Designing a binder for a DUF971 domain-containing protein

The target is a DUF971 domain-containing protein from the Bacteroidota/Chlorobiota group, and the sequence shown may be one domain of it. The binder is a 74-residue minibinder. No binding has been measured for anything on this page: structures and outcomes alike are computed.

Target sequence: MHPLNFEQPSPELLAIRWQDETTSTISTTLLRQHCPCTNCRSNAHLIPTNGRSLLTQSMTTIRELVLIGSRQLQIIWEDGHQWGLYSWEMLRTLADQKLPGPEPNPPRRGG
Starting binder sequence: SRAEVEEAKRVMRWYIASMPENPAEKLRRFNRIVARPGLTERDFDDLLRAIPNPRMRETMRVMIRELLRLIRAQ

Structure prediction before any mutation:
């Protein structure tokens, strides 16, 4: 599934219109928290659990979106971080997954 | 408040860990600095010099000033 268009309805949101004409909206905080660069992935355990706890807006403000080849989006953040290349599948997963709230329903027990 | 100071430190650690150059060493330095009594902005000078990207260095400087402001407000 490929994106047709990227836009920001607000500085805190990235909207993606997909080839099947659906639209997904992802918070820029979620995008930053799940940055796929090596260092961010290796240190994901340090991510604050409350997105509002980020001290500066520059960390979650998109300065530029750059298409890398035909398959990846580079996000250049206002704070200078720029090493995350997001695949279309990752963007779909983030848009569909939404961070779960506290504790999911308990598993059903088989009889 | 103490909760705000600890949250600020957590965000700063996450930010340092995202840097491409020697993040583990920078984290160890940061942790040693913030454990000092009587913390000042100049205590971070060596850490800042180890951040070559000027936007990230300035972002870190802003976070340092905010941390110190929160500490003094306690």
């Amino acid at each position: 599934m490929h994106p047709l268009n990227f836009e920001q309805p607000s500085p805190e949101l990235l909207a993606i219109r997909w080839q099947d004409e659906t639209t997904s909206t992802i918070s820029t905080t979620l995008l930053r928290q799940h940055c796929p660069c090596t260092n961010c992935r290796s240190n994901a355990h340090l991510i604050p659990t409350n997105g509002r706890s980020l001290l500066t807006q520059s960390m979650t403000t998109i300065r530029e979106l750059v298409l890398i080849g035909s398959r990846q989006l580079q996000i250049i953040w206002e704070d200078g971080h720029q090493w995350g290349l997001y695949s279309w599948e990752m963007l779909r997963t983030l848009a569909d997954q939404k961070l779960p709230g506290p504790e999911p329903n308990p598993p059903r027990r088989g009889g | 408040s103490r909760a705000e100071v600890e949250e600020a430190k957590r965000v700063m650690r996450w930010y340092i860990a995202s840097m491409p150059e020697n993040p583990a060493e920078k984290l160890r330095r940061f942790n040693r600095i913030v454990a000092r009594p009587g913390l000042t902005e100049r205590d971070f000078d060596d850490l800042l010099r180890a951040i070559p990207n000027p936007r990230m260095r300035e972002t870190m400087r802003v976070m340092i000033r905010e941390l110190l402001r929160l500490i003094r407000a306690q």

The site on the target combines helical residues, among them Arg32, Asn39, Asn43, Leu46 and Met59, with loop residues such as Ile47, Pro48, Thr56, Glu78, Asp79, Gly80 and Trp83. It therefore offers greasy patches, polar groups and acidic charge side by side. The binder meets it mainly with helices 1 and 4. Each variant below is built on the best design so far and replaces it only if predicted to bind better.

1. Q: Binder Glu7, on helix 1, hydrogen-bonds to target Ser53 and packs against it. We are deciding which designs to keep, so is the Glu7→Arg variant predicted to bind the target worse than the best design so far, here the starting one?
A: No, about the same. Arg7 gives up Ser53 and lies against target Leu54 instead. The lost hydrogen bond is probably worth little, or the new contact makes up for it.

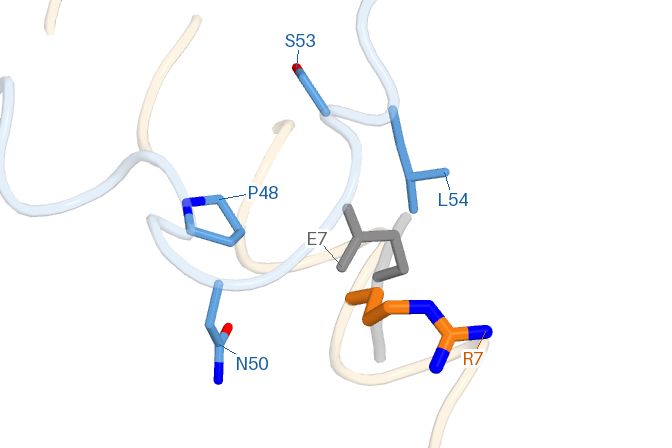
Close-up of Glu7→Arg, old side chain gray, new one orange, with target Pro48, Asn50, Ser53 and Leu54 in blue. Each close-up shows one of several predicted models, with close polar atoms joined by dashes; some don't hold up in repeat predictions, and the text doesn't count them.

2. Q: On binder helix 4, Arg55 forms a salt bridge with target Glu78, hydrogen-bonds to that residue's backbone, and packs against Gly80 and the like-charged Arg63. Next to it, Met56 pairs backbone to backbone with Asp79 and packs against Gly80, His81 and Trp83. Sort Arg55→Ala with Met56→His into one of three predicted bins: stronger binder, weaker binder, or no change.
A: Weaker binder, by a wide margin. The model finds no dependable placement, so there are no new contacts to read. Alanine has no charge to offer Glu78, which may be part of the loss, but the two substitutions cannot be separated here.

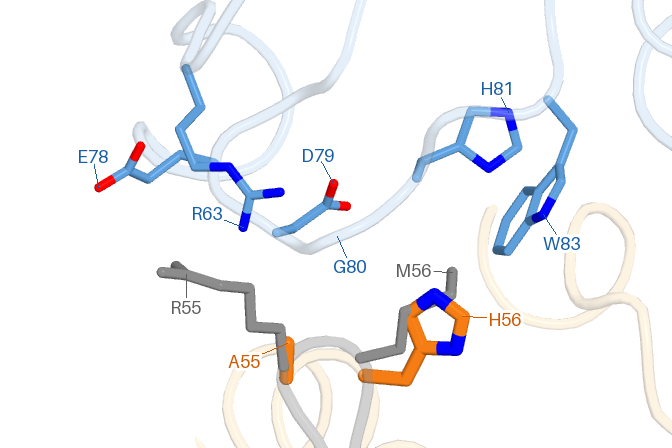
Close-up of Arg55→Ala and Met56→His with target Arg63, Glu78, Asp79, Gly80, His81 and Trp83.

3. Q: Arg55 bridges to target Glu78, as above, and one turn along helix 4 binder Thr59 packs against target Asp79. Before Arg55→Tyr with Thr59→Ala goes on the order sheet, is it predicted to hurt binding?
A: Yes, binding is predicted to suffer. Tyr55 now packs against Asp79, and Ala59 only grazes Thr56 and Ser58. Binder Arg10 gains a hydrogen bond to the backbone of Ile47, while Tyr15 loses one to the backbone of Asp79 and Met56 loses Gly80. Tyrosine cannot replace the salt bridge, a likely reason, though Ala59 may share the blame.

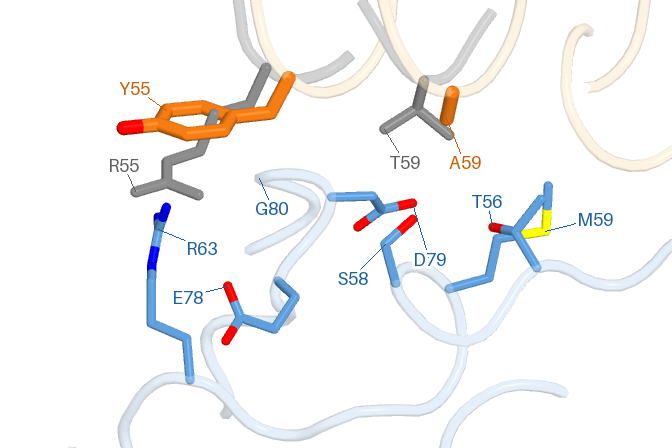
Close-up of Arg55→Tyr and Thr59→Ala with target Thr56, Ser58, Met59, Arg63, Glu78, Asp79 and Gly80.

4. Q: The same two helix 4 residues change again, Arg55 with its Glu78 salt bridge and Thr59 with its contact to Asp79. How is binding predicted to shift, if at all, with the Arg55→His, Thr59→Asp variant?
A: It shifts sharply downward. No reliable pose emerges, so the new contacts stay unknown. Asp59 would put a negative charge near the target's own Asp79, which may contribute, but neither substitution is tested alone.

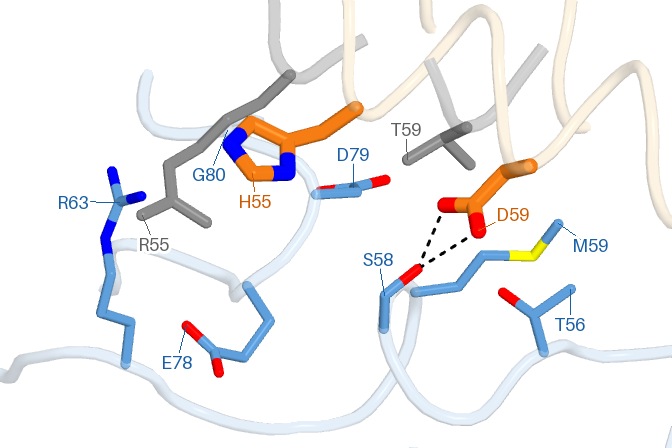
Close-up of Arg55→His and Thr59→Asp with target Thr56, Ser58, Met59, Arg63, Glu78, Asp79 and Gly80.

5. Q: Now Arg55, the partner of target Glu78, changes by itself. Should the Arg55→Leu variant bind worse than the best design so far?
A: Yes, worse is the prediction. Leu55 packs against Asp79 and Gly80. Thr59 gains a hydrogen bond to Ser58 and a contact with Met59, whereas Glu7 loses its bond to Ser53 and Tyr15 its bond to the backbone of Asp79. Leucine is uncharged, so the salt bridge goes, and that probably matters most.

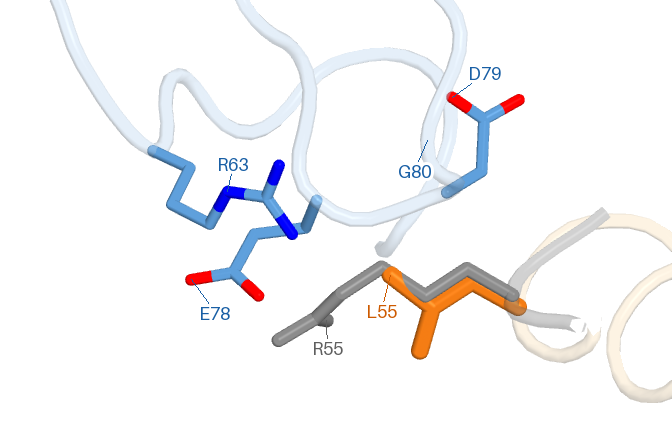
Close-up of Arg55→Leu with target Arg63, Glu78, Asp79 and Gly80.

6. Q: Met56, on helix 4, packs against target Gly80, His81 and Trp83 and pairs with Asp79 through its backbone. Sort Met56→Lys: predicted stronger binder, weaker binder, or no change?
A: Weaker binder, and by a lot. The variant cannot be placed with any confidence. Lysine brings a charge to a spot where methionine makes nonpolar contacts, a plausible reason even with acidic Asp79 close by.

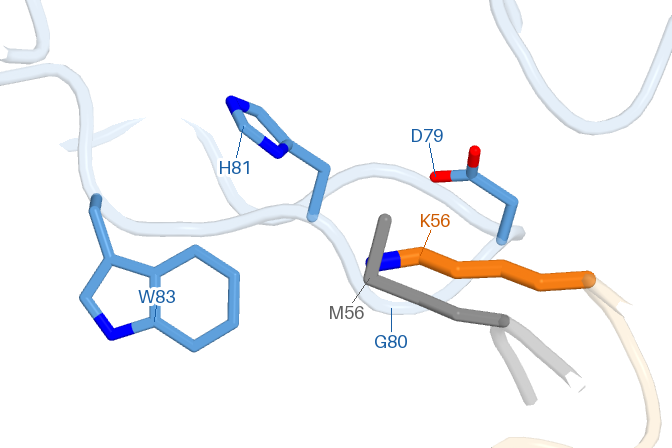
Close-up of Met56→Lys with target Asp79, Gly80, His81 and Trp83.

7. Q: The same methionine, set against Gly80, His81 and Trp83, can also be exchanged for an aromatic residue. Before Met56→Tyr goes on the order sheet, does it hurt predicted binding?
A: Yes, binding is expected to suffer badly. Again the model offers no trustworthy pose. Tyrosine is bulkier than methionine, so the space beside Gly80 and Trp83 may be too tight for it.

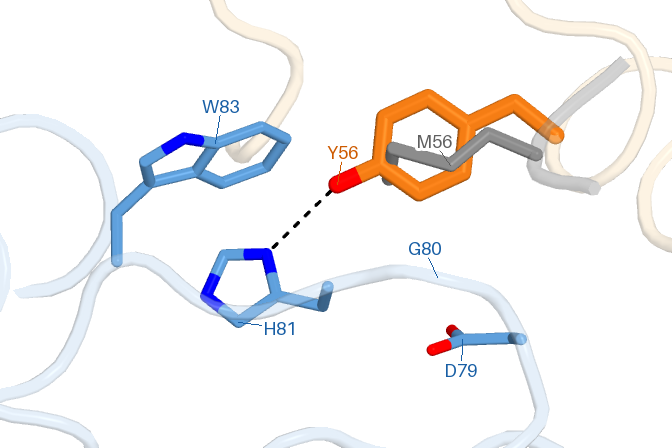
Close-up of Met56→Tyr with target Asp79, Gly80, His81 and Trp83.

8. Q: Ala17, near the end of helix 1, packs against target Asn43, while Met56 keeps the contacts just described. How does predicted binding shift, if at all, with the Ala17→Gly, Met56→Gln variant?
A: It shifts downward. Gly17 makes a backbone hydrogen bond to Asn43. Gln56 keeps the backbone pairing with Asp79 but loses its packing against Gly80, His81 and Trp83. Thr59 gains Ser58 and Met59, and Glu7 loses its bond to Ser53. The missing nonpolar packing may explain the drop, though Gly17 could also contribute.

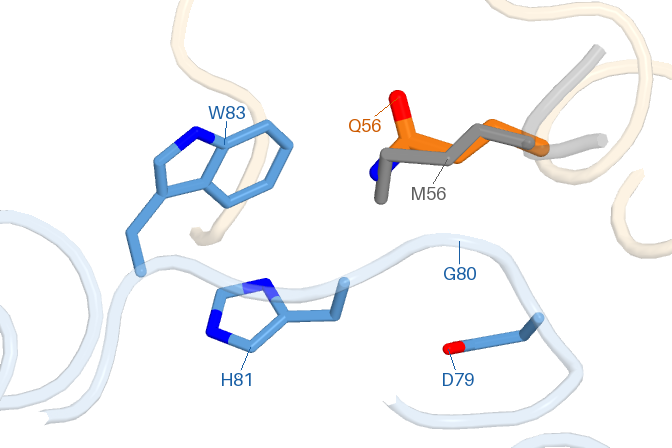
Close-up of Met56→Gln with target Asp79, Gly80, His81 and Trp83.

9. Q: Ala17 touches target Asn43, and Pro20, in the loop after helix 1, packs against Trp83. Is the Ala17→Ser, Pro20→Met variant predicted to bind worse than the best design so far?
A: Yes, worse. Yet Ser17 still packs against Asn43 and Met20 against Trp83, so the contacts do not explain the loss, nor do they show which substitution causes it.

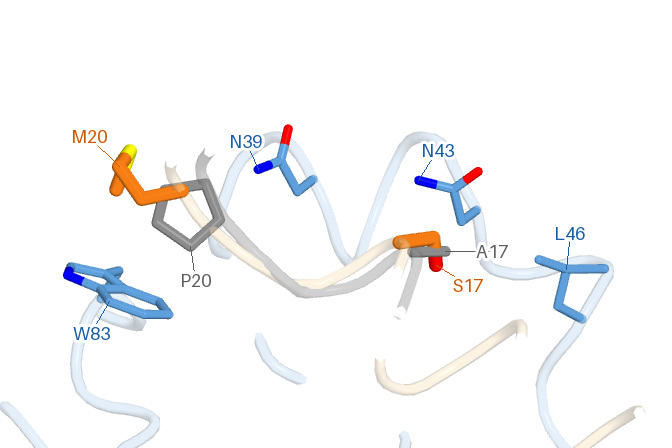
Close-up of Ala17→Ser and Pro20→Met with target Asn39, Asn43, Leu46 and Trp83.

10. Q: Arg55, salt-bridged to target Glu78, is cut back to a small side chain with nothing else altered. Sort Arg55→Ala: predicted stronger binder, weaker binder, or no change?
A: Weaker binder. Ala55 rests against Asp79. Thr59 picks up a hydrogen bond to Ser58 and a contact with Met59, but Tyr15 loses its bond to the backbone of Asp79. As with leucine, the missing positive charge is the likely cause.

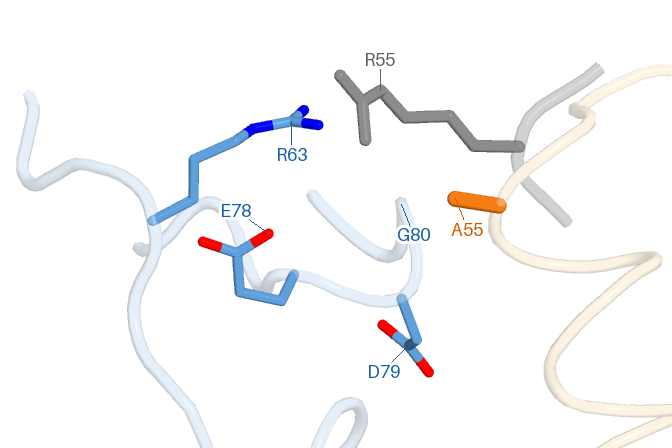
Close-up of Arg55→Ala with target Arg63, Glu78, Asp79 and Gly80.

11. Q: Thr59, on helix 4, packs against target Asp79. Before Thr59→Asn goes on the order sheet, does it hurt predicted binding?
A: No, it is predicted to help, and greatly. Asn59 hydrogen-bonds to Thr56 and Ser58 and packs against Thr56 and Asp79. Val11 gains Pro48, while Glu7 loses its bond to Ser53 and Tyr15 its bond to the backbone of Asp79. Asparagine's polar amide probably suits this polar patch. The best design so far now carries Asn59.

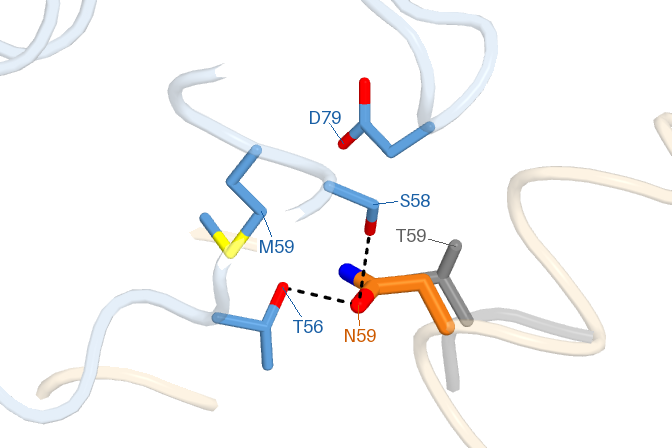
Close-up of Thr59→Asn with target Thr56, Ser58, Met59 and Asp79.

12. Q: Trp14, on helix 1, packs against target Arg32, Gln33, Leu46, Ile47, Leu55 and Met59. How does predicted binding shift, if at all, with the Trp14→Phe variant?
A: It hardly shifts. Phe14 packs against Cys40, Asn43, Leu46 and Ile47. Tyr15 regains its bond to the backbone of Asp79, and Val11 loses Pro48. Phenylalanine is smaller but still aromatic and nonpolar, which may be enough here.

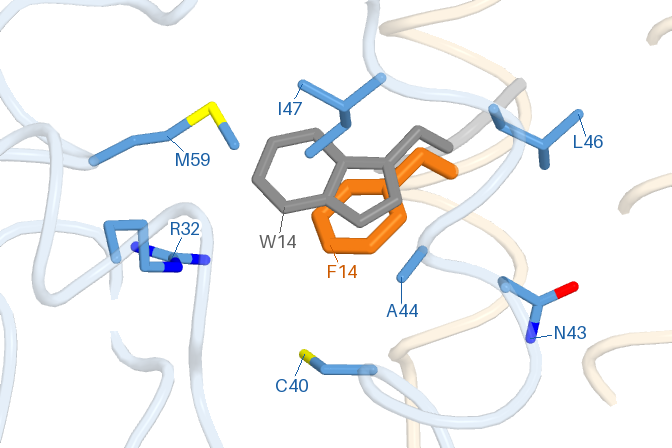
Close-up of Trp14→Phe with target Arg32, Cys40, Asn43, Ala44, Leu46, Ile47 and Met59.

13. Q: Met56 now packs against target Gly80 and Trp83 and pairs with the backbone of Asp79; Asn59 bonds to Thr56 and Ser58. Should the Met56→Gln, Asn59→Thr variant bind worse than the best design so far?
A: Yes, far worse is predicted. Gln56 keeps only the backbone pairing. Thr59 bonds to Ser58 and packs against Met59 and Asp79, but its bond to Thr56 is gone. Undoing the Asn59 substitution, which helps greatly by itself, likely accounts for much of this; the share due to Gln56 is unclear.

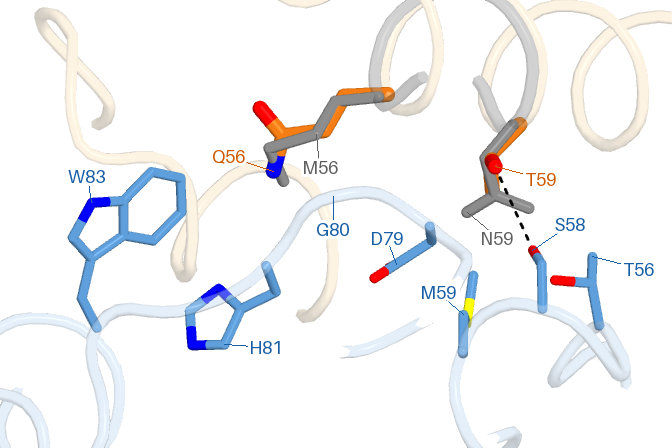
Close-up of Asn59→Thr and Met56→Gln with target Thr56, Ser58, Met59, Asp79, Gly80, His81 and Trp83.

14. Q: Tyr15, on helix 1, packs against target Met59 and Asp79 and hydrogen-bonds to Asp79. Ser18, further along, makes only marginal contact with Asn39, Cys40 and His81. Sort Tyr15→Lys with Ser18→Arg: predicted stronger binder, weaker binder, or no change?
A: Weaker binder, by a large margin. The pose is too uncertain to yield contacts. Arg18 is much larger than serine and may not fit, but Lys15 is equally suspect.

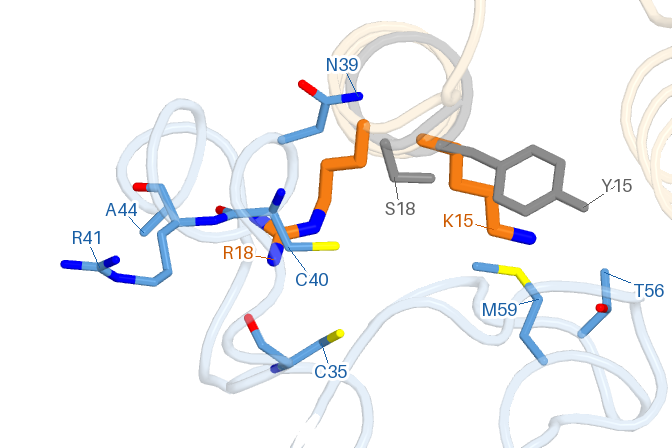
Close-up of Tyr15→Lys and Ser18→Arg, laid onto the earlier design's pose, with target Cys35, Asn39, Cys40, Arg41, Ala44, Thr56 and Met59.

15. Q: Tyr15 contacts target Met59 and Asp79, and Met56 contacts Gly80, Trp83 and the backbone of Asp79. Before Tyr15→Gln with Met56→Asn goes on the order sheet, does it hurt predicted binding?
A: No, it looks essentially neutral. Gln15 still packs against Met59 and bonds to Asp79. Asn56 keeps the backbone pairing and adds a side-chain bond to the backbone of Asp79. Val11 trades Pro48 and Leu54 for Thr56, Trp14 trades Leu46 for Pro48, and Ala17 gains a backbone bond to Asn43. The new polar contacts may offset the lost packing.

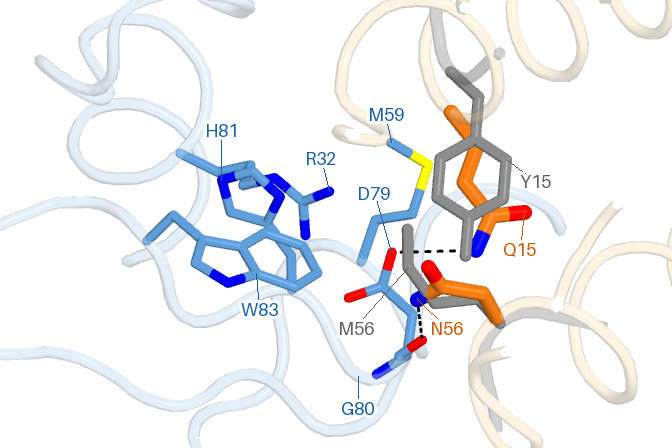
Close-up of Met56→Asn and Tyr15→Gln with target Arg32, Met59, Asp79, Gly80, His81 and Trp83.

16. Q: Near the start of helix 1, Glu4 is only marginally in contact with target Leu54, and Glu7 now packs against Pro48. How does predicted binding shift, if at all, with the Glu4→Leu, Glu7→Met variant?
A: It shifts upward. Met7 packs against Pro48, Asn50, Gly51 and Leu54, while Leu4 stays at the margin of Leu54. Arg10 gains Pro48, and Asn59 gains Met59. Nonpolar side chains plausibly suit Pro48 and Leu54 better than glutamates do, though the two substitutions are not separated. Both join Asn59 in the best design so far.

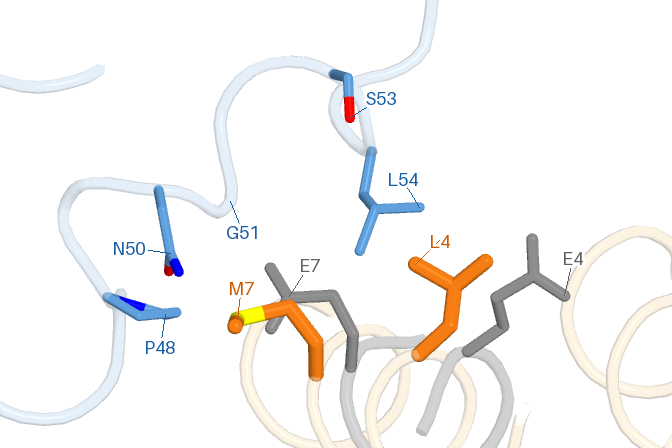
Close-up of Glu7→Met and Glu4→Leu with target Pro48, Asn50, Gly51, Ser53 and Leu54.

17. Q: Arg13, on helix 1, has slight contact with target Leu46. Asn59 bonds to Thr56 and Ser58 and packs against Thr56, Met59 and Asp79. Should the Arg13→Ile, Asn59→Leu variant bind worse than the best design so far?
A: Yes, much worse is predicted, with no settled pose to examine. Leucine cannot form the side-chain hydrogen bonds that asparagine makes, a likely factor; the part played by Ile13 is unknown.

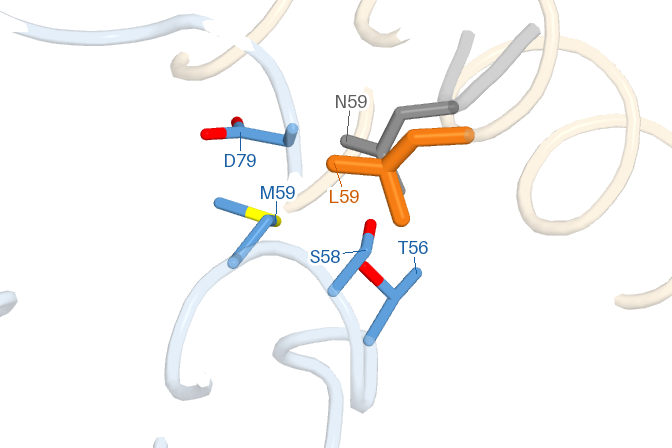
Close-up of Asn59→Leu, laid onto the earlier design's pose, with target Thr56, Ser58, Met59 and Asp79.

18. Q: Met19, in the loop after helix 1, makes a hydrogen bond to target Asn39 through its backbone. Sort Met19→Lys: predicted stronger binder, weaker binder, or no change?
A: Weaker binder, by a wide margin. The model gives no firm placement. Since the recorded contact comes from the backbone rather than the side chain, the contacts do not explain the loss.

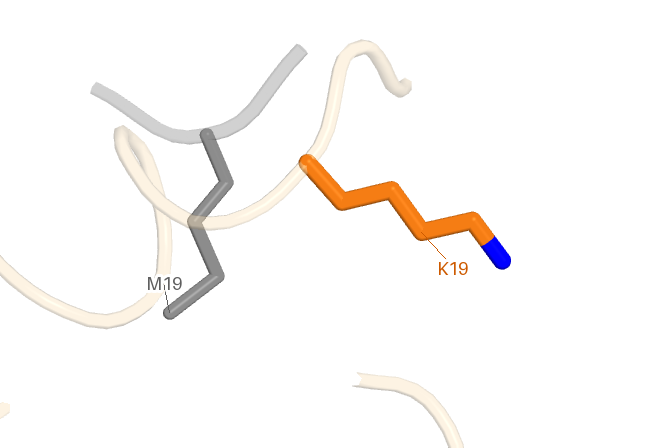
Close-up of Met19→Lys, laid onto the earlier design's pose, with no target residue close enough to be drawn.

19. Q: Ala17 packs against target Asn43, and Arg55 holds its salt bridge with Glu78 while packing against Arg63, Asp79 and Gly80. Before Ala17→Asp with Arg55→Tyr goes on the order sheet, does it hurt predicted binding?
A: Yes, binding is predicted to fall steeply, and the pose cannot be trusted. Losing the positive charge opposite Glu78 is again a likely contributor, but Asp17 may matter as much.

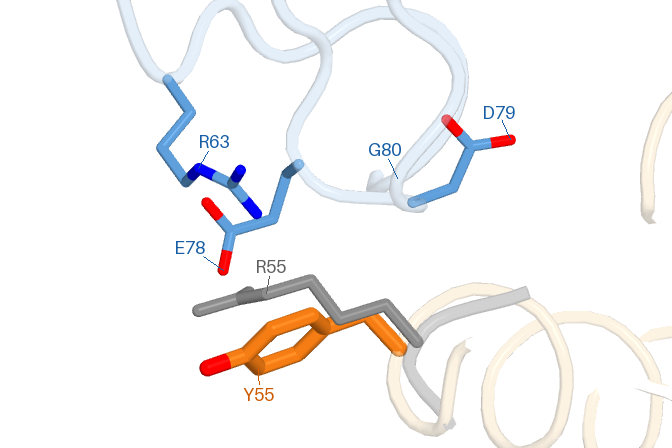
Close-up of Arg55→Tyr, laid onto the earlier design's pose, with target Arg63, Glu78, Asp79 and Gly80.

The best design overall is the one carrying Glu4→Leu, Glu7→Met and Thr59→Asn, and it is predicted to bind far better than the starting design.

Final binder sequence: SRALVEMAKRVMRWYIASMPENPAEKLRRFNRIVARPGLTERDFDDLLRAIPNPRMRENMRVMIRELLRLIRAQ

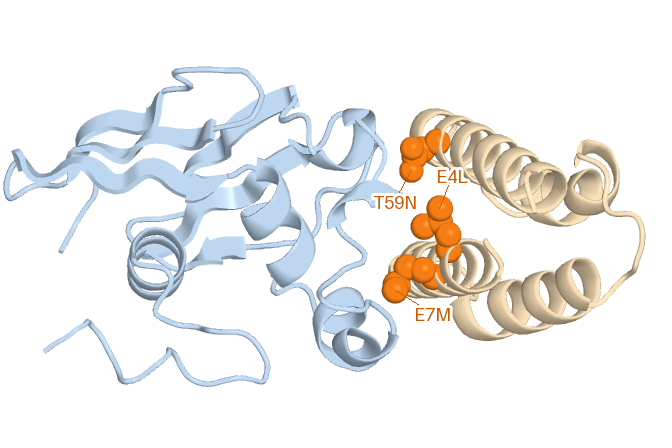
The whole final complex, target pale blue and binder pale orange, with the side chains that differ from the start as orange spheres.

Q: What does this target want from a binder?
A: The predictions favor a positive charge at binder position 55, facing Glu78: alanine and leucine each weaken binding alone, and tyrosine and histidine appear only in losing pairs. At 59 they favor asparagine, which reaches Thr56 and Ser58; threonine is weaker, and alanine, aspartate and leucine occur only in losing pairs. At 56, methionine beside Gly80 and Trp83 is the safe choice. Lysine and tyrosine are best avoided, glutamine appears only in losing pairs, and asparagine is tolerated alongside Gln15.

On helix 1, position 14 wants an aromatic side chain, tryptophan or phenylalanine. Position 15 accepts tyrosine, and glutamine in that same neutral pair, while lysine fails in company with Arg18. Position 7 tolerates a change of charge, and methionine there, together with Leu4, is favored against Pro48 and Leu54. Alanine at 17 is worth keeping, since glycine, serine and aspartate all sit in losing pairs, though none is tested alone. Pro20 is also best left in place, on similarly shared evidence, and lysine at 19 is to be avoided for reasons the contacts do not reveal.